The target was a HEAT repeat domain-containing protein from Cyanophyceae: MTETKYYQQDTDLWHQLIDREKAYLEIRQNFLNSCQSKVELIRKALQNPTERGAALQILNYLTLEERQSLFDELIKLASVGHSDIELVHSAILSFDKIWLLDNIENHAESLLKKGTDEEYRRLLELYIQIDDGLTQRLVMKALQQKDPEIQEAGEDFENYLKTKRENLM

The starting design was an 80-residue minibinder: MRRRRGREMTDKEYIRLAAVFRKFARKRGIGNEELFAFFRSAVRRLFAEYLRFGGFMEEYAASLSDDDVAELFREWRRRR

In silico complex, binder last:
């Protein structure tokens, strides 16, 4: 009797979840089709920790041009630690690799100029997923900084690249 | 029947484990050459333990105390 009651409650919870997903999908499509300021609303949502995850997921449904217009916000989010950083990496990695190689360093420049070892390490963690040559350039930049913690980031990722190249992982 | 070890380590997993060892080395003034040799000797063992841990890498990395790493370091030095 008790098992039967819990099973019914669990089934009801599942159906509630499915109903809410269906409602969400309908509202999302209406937002994408009808909202005139959707890019700017998403830009603001990326800056708000409580809305950031939803904003990152809805990026998949934007046009390429719309996603490119948000790239500065994405790189900013990739440069610091937070709970949504894996979603940020996925959003950035969905871009064409040639486009990334042509653009990412320019967008990262100001963040690194005023950044600490955190910005260096977080962007290096992103860069290793894109291209080894790109990563090596940031390693060299880190090694040239006066801050010993930034130099350590460069040293650690230089060792990573050496280890990967020697197939020691 | 099981043929060999589990899945391969991702680059992110390698780097996150390396950061634990960097933190250990900074506290003790261990130089890069020694740190990297030590980490290289230990990383596959730690990854195997992580796979058995059954959680997320950030949880596993947080579970590695300084004392855990220090014990690995002493063991590694003894064998050199």
């Amino acid at each position: 009797m008790t098992e039967t009651k819990y099973y019914q409650q669990d089934t009801d919870l599942w159906h509630q979840l499915i109903d809410r997903e269906k409602a969400y999908l309908e509202i999302r499509q209406n937002f994408l089709n009808s909202c005139q300021s959707k890019v700017e609303l998403i830009r603001k949502a990326l800056q708000n920790p409580t809305e950031r995850g939803a904003a990152l997921q809805i990026l998949n449904y934007l046009t390429l041009e719309e996603r490119q217009s948000l790239f500065d916000e994405l790189i900013k989010l990739a440069s610091v630690g937070h709970s949504d950083i894996e979603l940020v990496h996925s959003a950035i990695l969905s871009f064409d690799k040639i486009w990334l190689l042509d653009n990412i360093e320019n967008h990262a420049e100001s963040l690194l100029k005023k950044g600490t070892d955190e910005e260096y390490r977080r962007l290096l963690e992103l860069y290793i997923q894109i291209d080894d040559g790109l990563t090596q350039r940031l390693v060299m930049k880190a090694l040239q900084q006066k801050d010993p913690e930034i130099q350590e980031a460069g040293e650690d990722f230089e060792n990573y690249l050496k280890t990967k190249r020697e197939n020691l992982m | 029947m099981r043929r060999r070890r589990g899945r391969e380590m991702t680059d992110k997993e390698y780097i996150r484990l390396a950061a634990v060892f960097r933190k250990f080395a900074r506290k003790r003034g261990i130089g890069n050459e020694e740190l990297f040799a030590f980490f290289r000797s230990a990383v596959r063992r730690l990854f195997a333990e992580y796979l058995r841990f059954g959680g997320f890498m950030e949880e596993y990395a947080a579970s590695l105390s300084d004392d855990d790493v220090a014990e690995l370091f002493r063991e590694w030095r003894r064998r050199r």

The site was mostly helical, with an acidic patch (Glu152, Glu155, Asp156) beside the target's aromatic Phe157 and Tyr160. The binder's first helix lay across both, while its second reached the target's Glu155 and Asn159. All structures and outcomes here were computed, so each change in binding is a prediction rather than a measurement. Each mutant was made from, and compared with, the working design, the best one up to that point.

## Mutant 1: R22E

Arg22, in the binder's first helix, formed a salt bridge with the target's Asp156 and lay against Glu152, close to Arg121. With glutamate there, predicted binding was much weaker. The binder could no longer be placed reliably, probably because the swap replaced attraction to the acidic patch with repulsion.

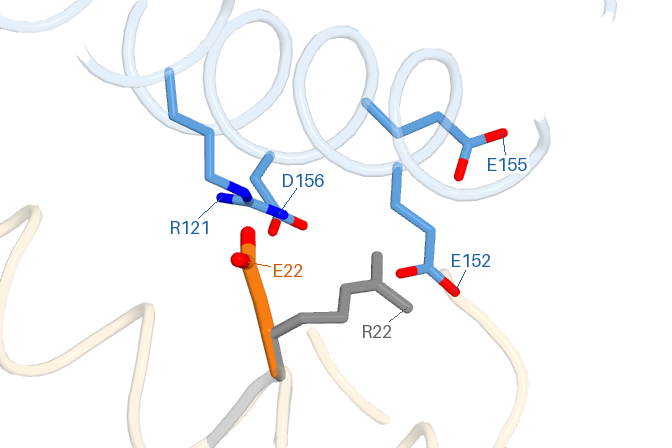
R22E laid onto the earlier pose, with the old side chain gray, the new one orange and target residues Arg121, Glu152, Glu155 and Asp156 blue. The close-ups each come from a single predicted structure, whose polar contacts are dashed; the discussion ignores those that don't recur across predictions.

## Mutant 2: A18L

The binder's Ala18, also in the first helix, had no lasting contact with the target. Leucine was predicted to boost binding greatly, and this became the working design. Leu18 rested against the target's Asp156, suggesting that the larger side chain filled space that alanine had left empty.

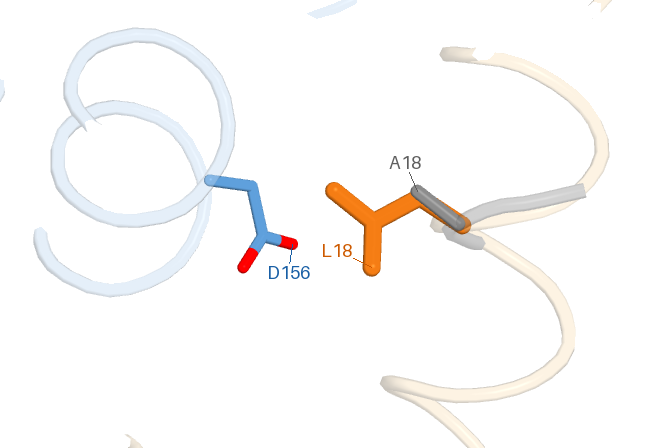
A18L beside the target's Asp156.

## Mutant 3: R44E

Arg44, in the binder's second helix, had initially hydrogen-bonded to the backbone of the target's Met169, but held no steady contact in the working design. Reversing its charge left predicted binding about the same, and the swap was not kept. Glutamate found no partner either, consistent with a peripheral position.

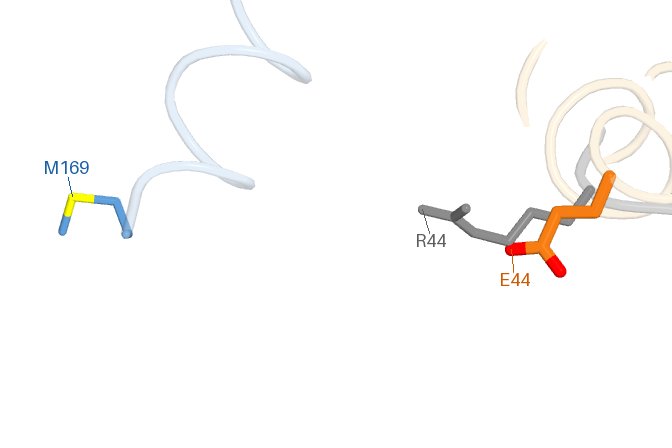
R44E shown with the target's Met169.

## Mutant 4: K12V/F36Y

The binder's Lys12, in the first helix, formed a salt bridge with the target's Glu86 and hydrogen bonds with His89 and Gln129. Phe36, in its second helix, lay against the target's Asp156 and Asn159. The modelled interaction got stronger, and both swaps were carried forward.

Val12 nestled against the target's Ile128 and Gln129. Tyr36 preserved the ring's contacts and added hydrogen bonds to the target's Asp156 and the backbone of Glu155. Either nonpolar packing or the new hydroxyl could have helped, but neither swap was tried alone.

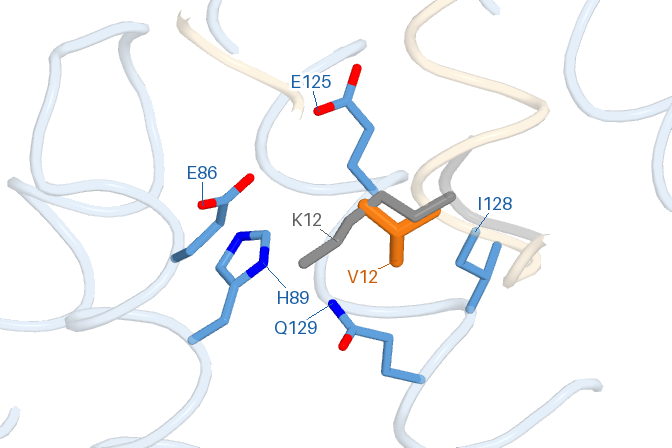
K12V among target residues Glu86, His89, Glu125, Ile128 and Gln129.

## Mutant 5: L35K

Leu35, in the binder's second helix, only grazed the target's Asp156. Lysine was predicted to diminish binding and was set aside. It formed salt bridges with the target's Glu152 and Asp156, but the binder's Arg22 lost its own bridge to Asp156. Lysine may have competed with Arg22, or removed support that leucine gave the binder's fold.

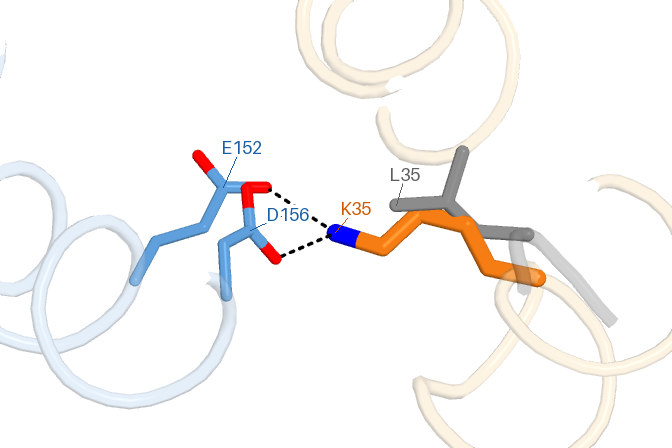
L35K with the target's Glu152 and Asp156.

## Mutant 6: F56Y

Phe56, in a binder loop, leaned on the target's Glu86. Tyrosine made no appreciable difference to predicted binding, so the working design stood. The ring kept the same contact, and its hydroxyl apparently added nothing useful.

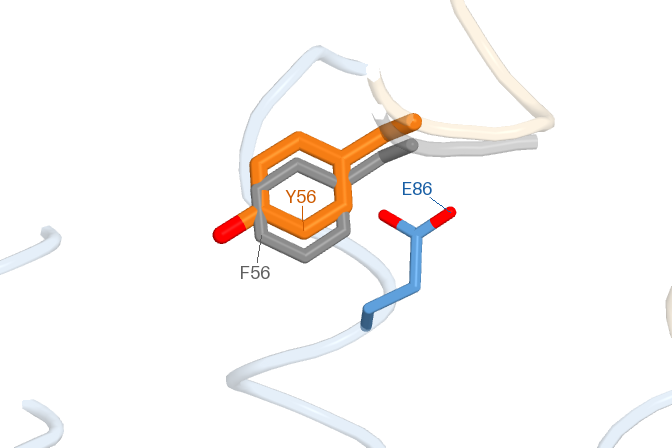
F56Y next to the target's Glu86.

## Mutant 7: R22N

This swap put a shorter, neutral side chain in place of the binder's Arg22, which touched the target's Glu152 and paired with Asp156. By the model, the mutant was far less likely to bind. Asn22 hydrogen-bonded to Asp156, but the binder shifted and its Leu18 lost contact with that residue. Arginine's charge and reach probably both mattered.

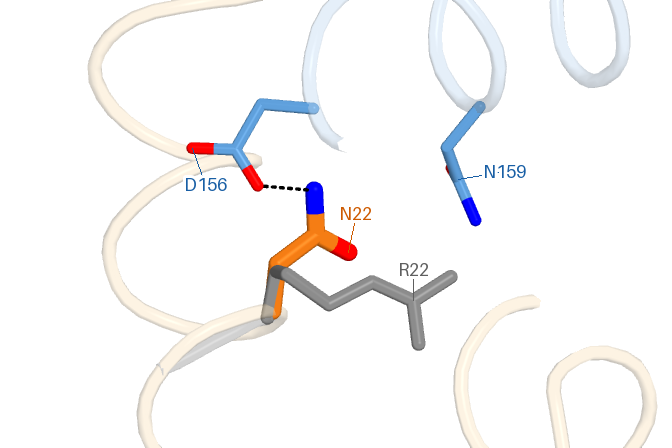
R22N with the target's Asp156 and Asn159, the old binder laid onto the new pose.

## Mutant 8: D11F

Asp11, in the binder's first helix, hydrogen-bonded to the target's Tyr160 and formed a salt bridge with Lys164. Phenylalanine made the modelled interaction much weaker. The ring met the target's Glu125, Phe157 and Tyr160, but the binder moved and its Val12 left the target's Ile128 and Gln129. The added bulk seemingly could not replace the polar links that had positioned the helix.

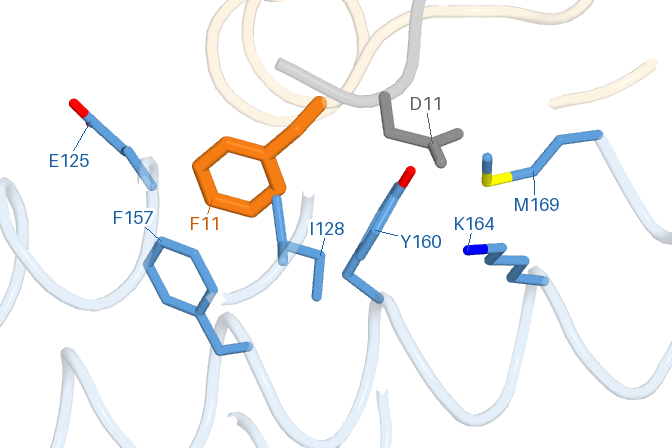
D11F with target residues Glu125, Ile128, Phe157, Tyr160, Lys164 and Met169.

## Mutant 9: L18R

The binder's Leu18 sat against the target's Asp156. Predicted binding was far weaker with arginine, and no dependable arrangement of the complex emerged. Despite the nearby acid, this space may have suited a compact nonpolar side chain better than a long, charged one.

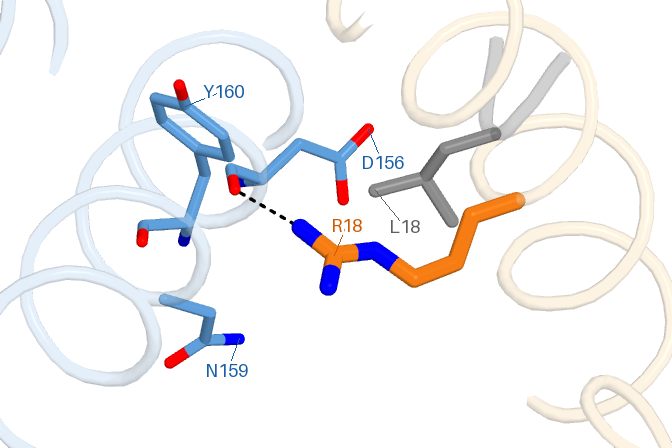
L18R with the target's Asp156, Asn159 and Tyr160.

## Mutant 10: R16V/R22E

In the binder's first helix, Arg16 paired with the target's Glu125 near Arg122, while Arg22 paired with the target's Asp156. Together the swaps were predicted to diminish binding sharply, and the binder's placement became uncertain. R22E alone had done likewise, so the effect of R16V could not be judged.

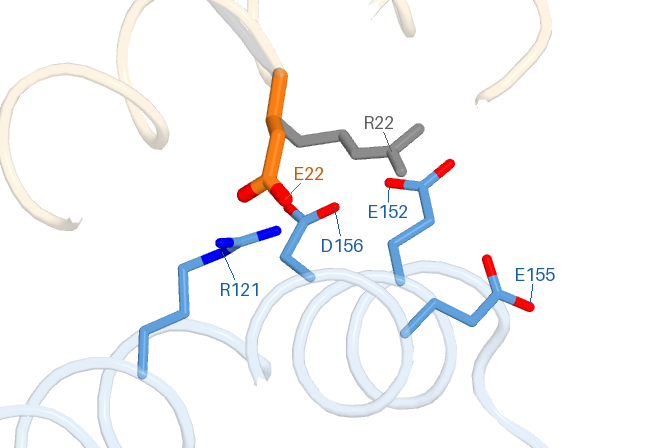
R22E laid onto the earlier pose, with target residues Arg121, Glu152, Glu155 and Asp156.

## Mutant 11: M57K

Met57, in the binder's third helix, hydrogen-bonded through its backbone to the target's Glu86. With lysine, the modelled interaction got weaker. Lys57 had no steady partner, and the salt bridge from the binder's Asp11 to the target's Lys164 also disappeared. Since the original bond came from the backbone, methionine may have helped indirectly by positioning its helix.

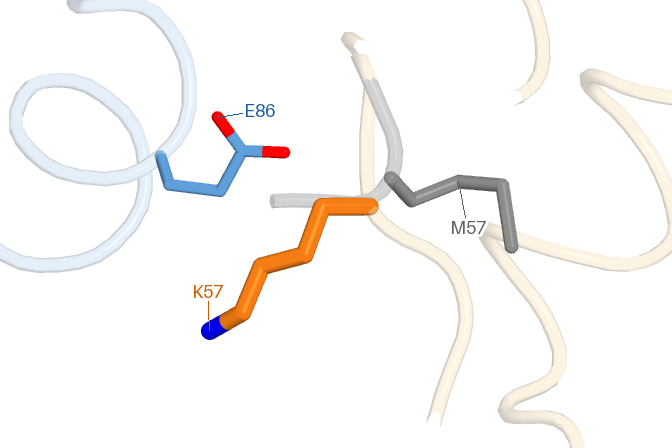
M57K shown with the target's Glu86.

## Mutant 12: Y36N

The binder's Tyr36 lay against the target's Asp156 and Asn159, hydrogen-bonding to Asp156 and the Glu155 backbone. Asparagine left the design much less likely to bind, by the model. No trustworthy placement was found, which suggested that a small polar group could not supply the ring's surface or reach.

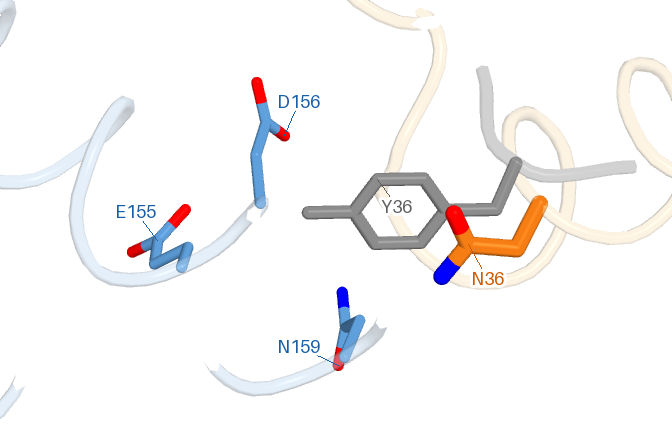
Y36N with the target's Glu155, Asp156 and Asn159.

## Mutant 13: L35A

This swap shortened the binder's Leu35, which just brushed the target's Asp156. Predicted binding was weaker. Ala35 made no lasting contact, and the binder's Asp11, Val12 and Ile15 each lost a partner. Taken with L35K, this hinted that leucine supported the packing of the binder's own helices.

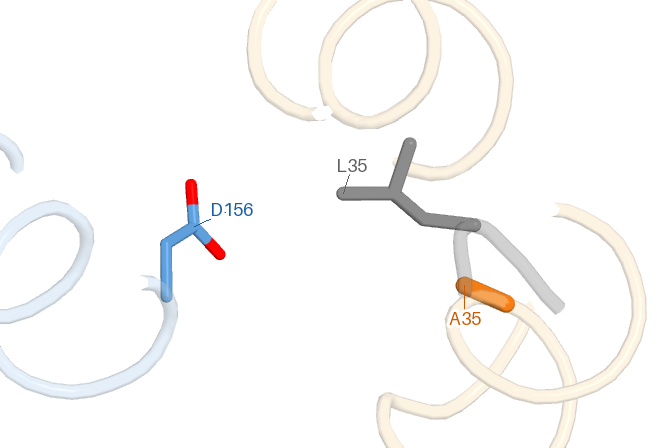
L35A shown with the target's Asp156.

## Mutant 14: N32Y

Asn32, in the binder's second helix, hydrogen-bonded to the target's Glu155. Tyrosine was predicted to diminish binding greatly. It scarcely met Glu155, and the hydrogen bond was gone. The short amide probably fitted a spacing that the bulky ring could not.

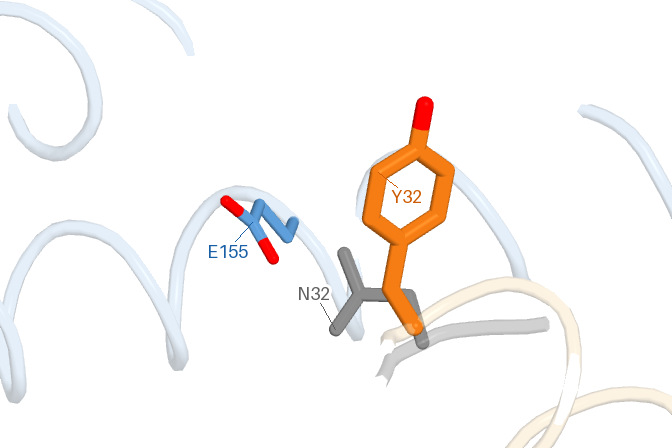
N32Y beside the target's Glu155.

## Mutant 15: Y14N/M57R

Tyr14, in the binder's first helix, touched the target's Tyr160 and Met169, while the backbone of the binder's Met57 bonded to the target's Glu86. The modelled interaction weakened. Asn14 retained only Tyr160, and Arg57 held no steady contact. Either loss could have been responsible, although the one at position 57 echoed M57K.

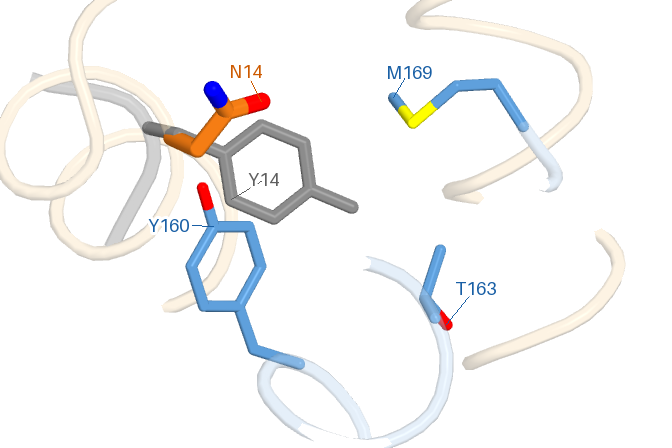
Y14N with the target's Tyr160, Thr163 and Met169.

## Mutant 16: Y36E

Glutamate replaced the binder's Tyr36, which engaged the target's Glu155, Asp156 and Asn159. Predicted binding was much weaker, and the complex could not be modelled with confidence. As with asparagine, losing the ring was a likely cause, perhaps compounded by a negative charge facing the acidic patch.

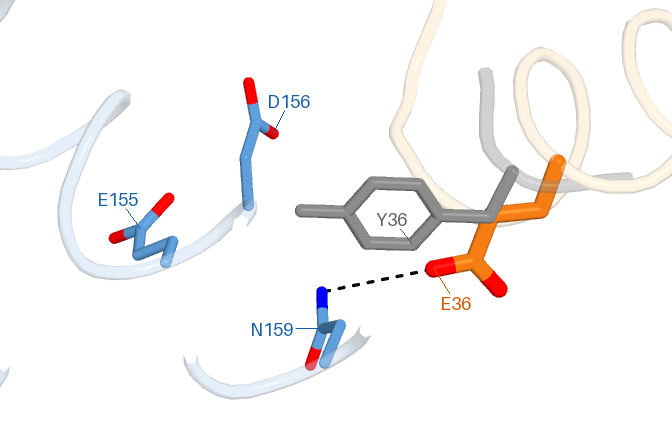
Y36E with target residues Glu155, Asp156 and Asn159.

## Mutant 17: R44I

The binder's Arg44 had no regular partner on the target. With isoleucine, the design was about as likely to bind, by the model, and the swap was dropped. Ile44 also stayed out of the interface, which probably explained the tolerance for both acidic and nonpolar replacements.

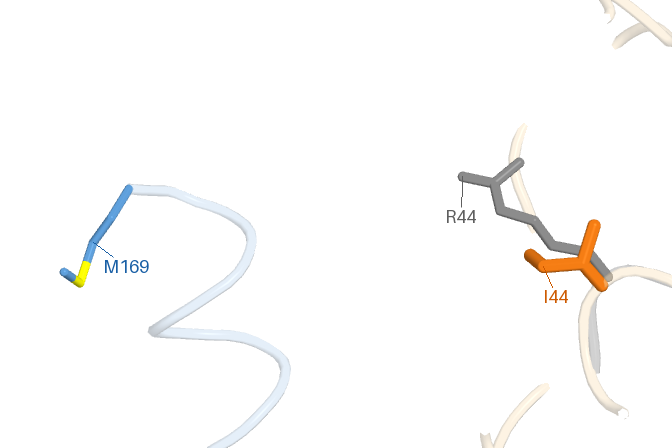
R44I shown with the target's Met169.

## Mutant 18: I15L

Ile15, in the binder's first helix, contacted the target's Glu125, Phe157 and Tyr160. Leucine was predicted to boost binding and was kept. It retained both aromatic contacts and reached the target's Ile128 in place of Glu125, while the binder's Val12 made the opposite exchange. Moving the side chain's branch point probably improved its fit to this nonpolar surface.

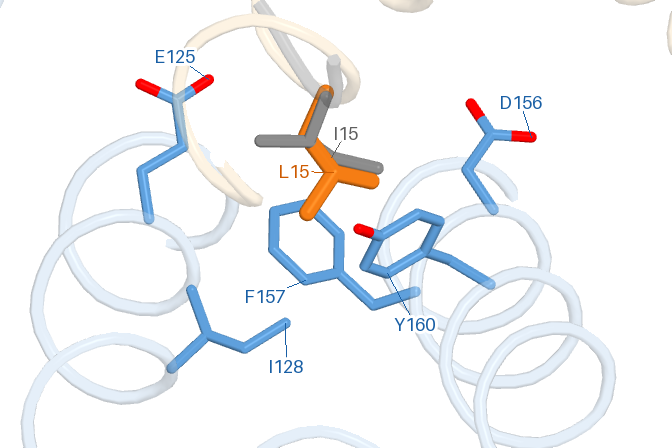
I15L among target residues Glu125, Ile128, Asp156, Phe157 and Tyr160.

## The final design and what the predictions favored

The best design carried K12V/I15L/A18L/F36Y, and its predicted binding was much stronger than that of the start: MRRRRGREMTDVEYLRLLAVFRKFARKRGIGNEELYAFFRSAVRRLFAEYLRFGGFMEEYAASLSDDDVAELFREWRRRR

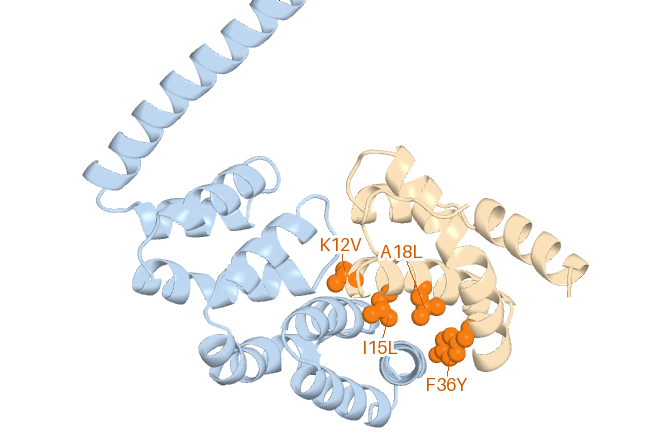
The final complex, with the target pale blue, the binder pale orange and side chains that differ from the start as orange spheres.

The predictions favored a first helix with nonpolar side chains flanked by charged ones. Leucine suited binder position 15, against the target's Ile128, Phe157 and Tyr160, and position 18, against Asp156. On one side, the binder's Asp11 held the target's Tyr160 and Lys164. On the other, its Arg22 paired with the target's Asp156, and its Arg26, never varied, with Asp117, Glu149 and Glu152.

In the binder's second helix, the predictions favored Asn32 for its hydrogen bond to the target's Glu155, leucine at 35, and an aromatic ring at 36 over the target's Asp156 and Asn159. The binder's Tyr36 and Val12 were supported as improvements only jointly. Met57 in its third helix was worth retaining, while positions 44 and 56 tolerated the swaps tried.

The predictions argued against acidic or short polar residues at binder positions 22 and 36, and against bulky rings at 11 and 32. They also disfavored new positive charges at 18, 35 and 57, even though each position lay near an acidic residue of the target.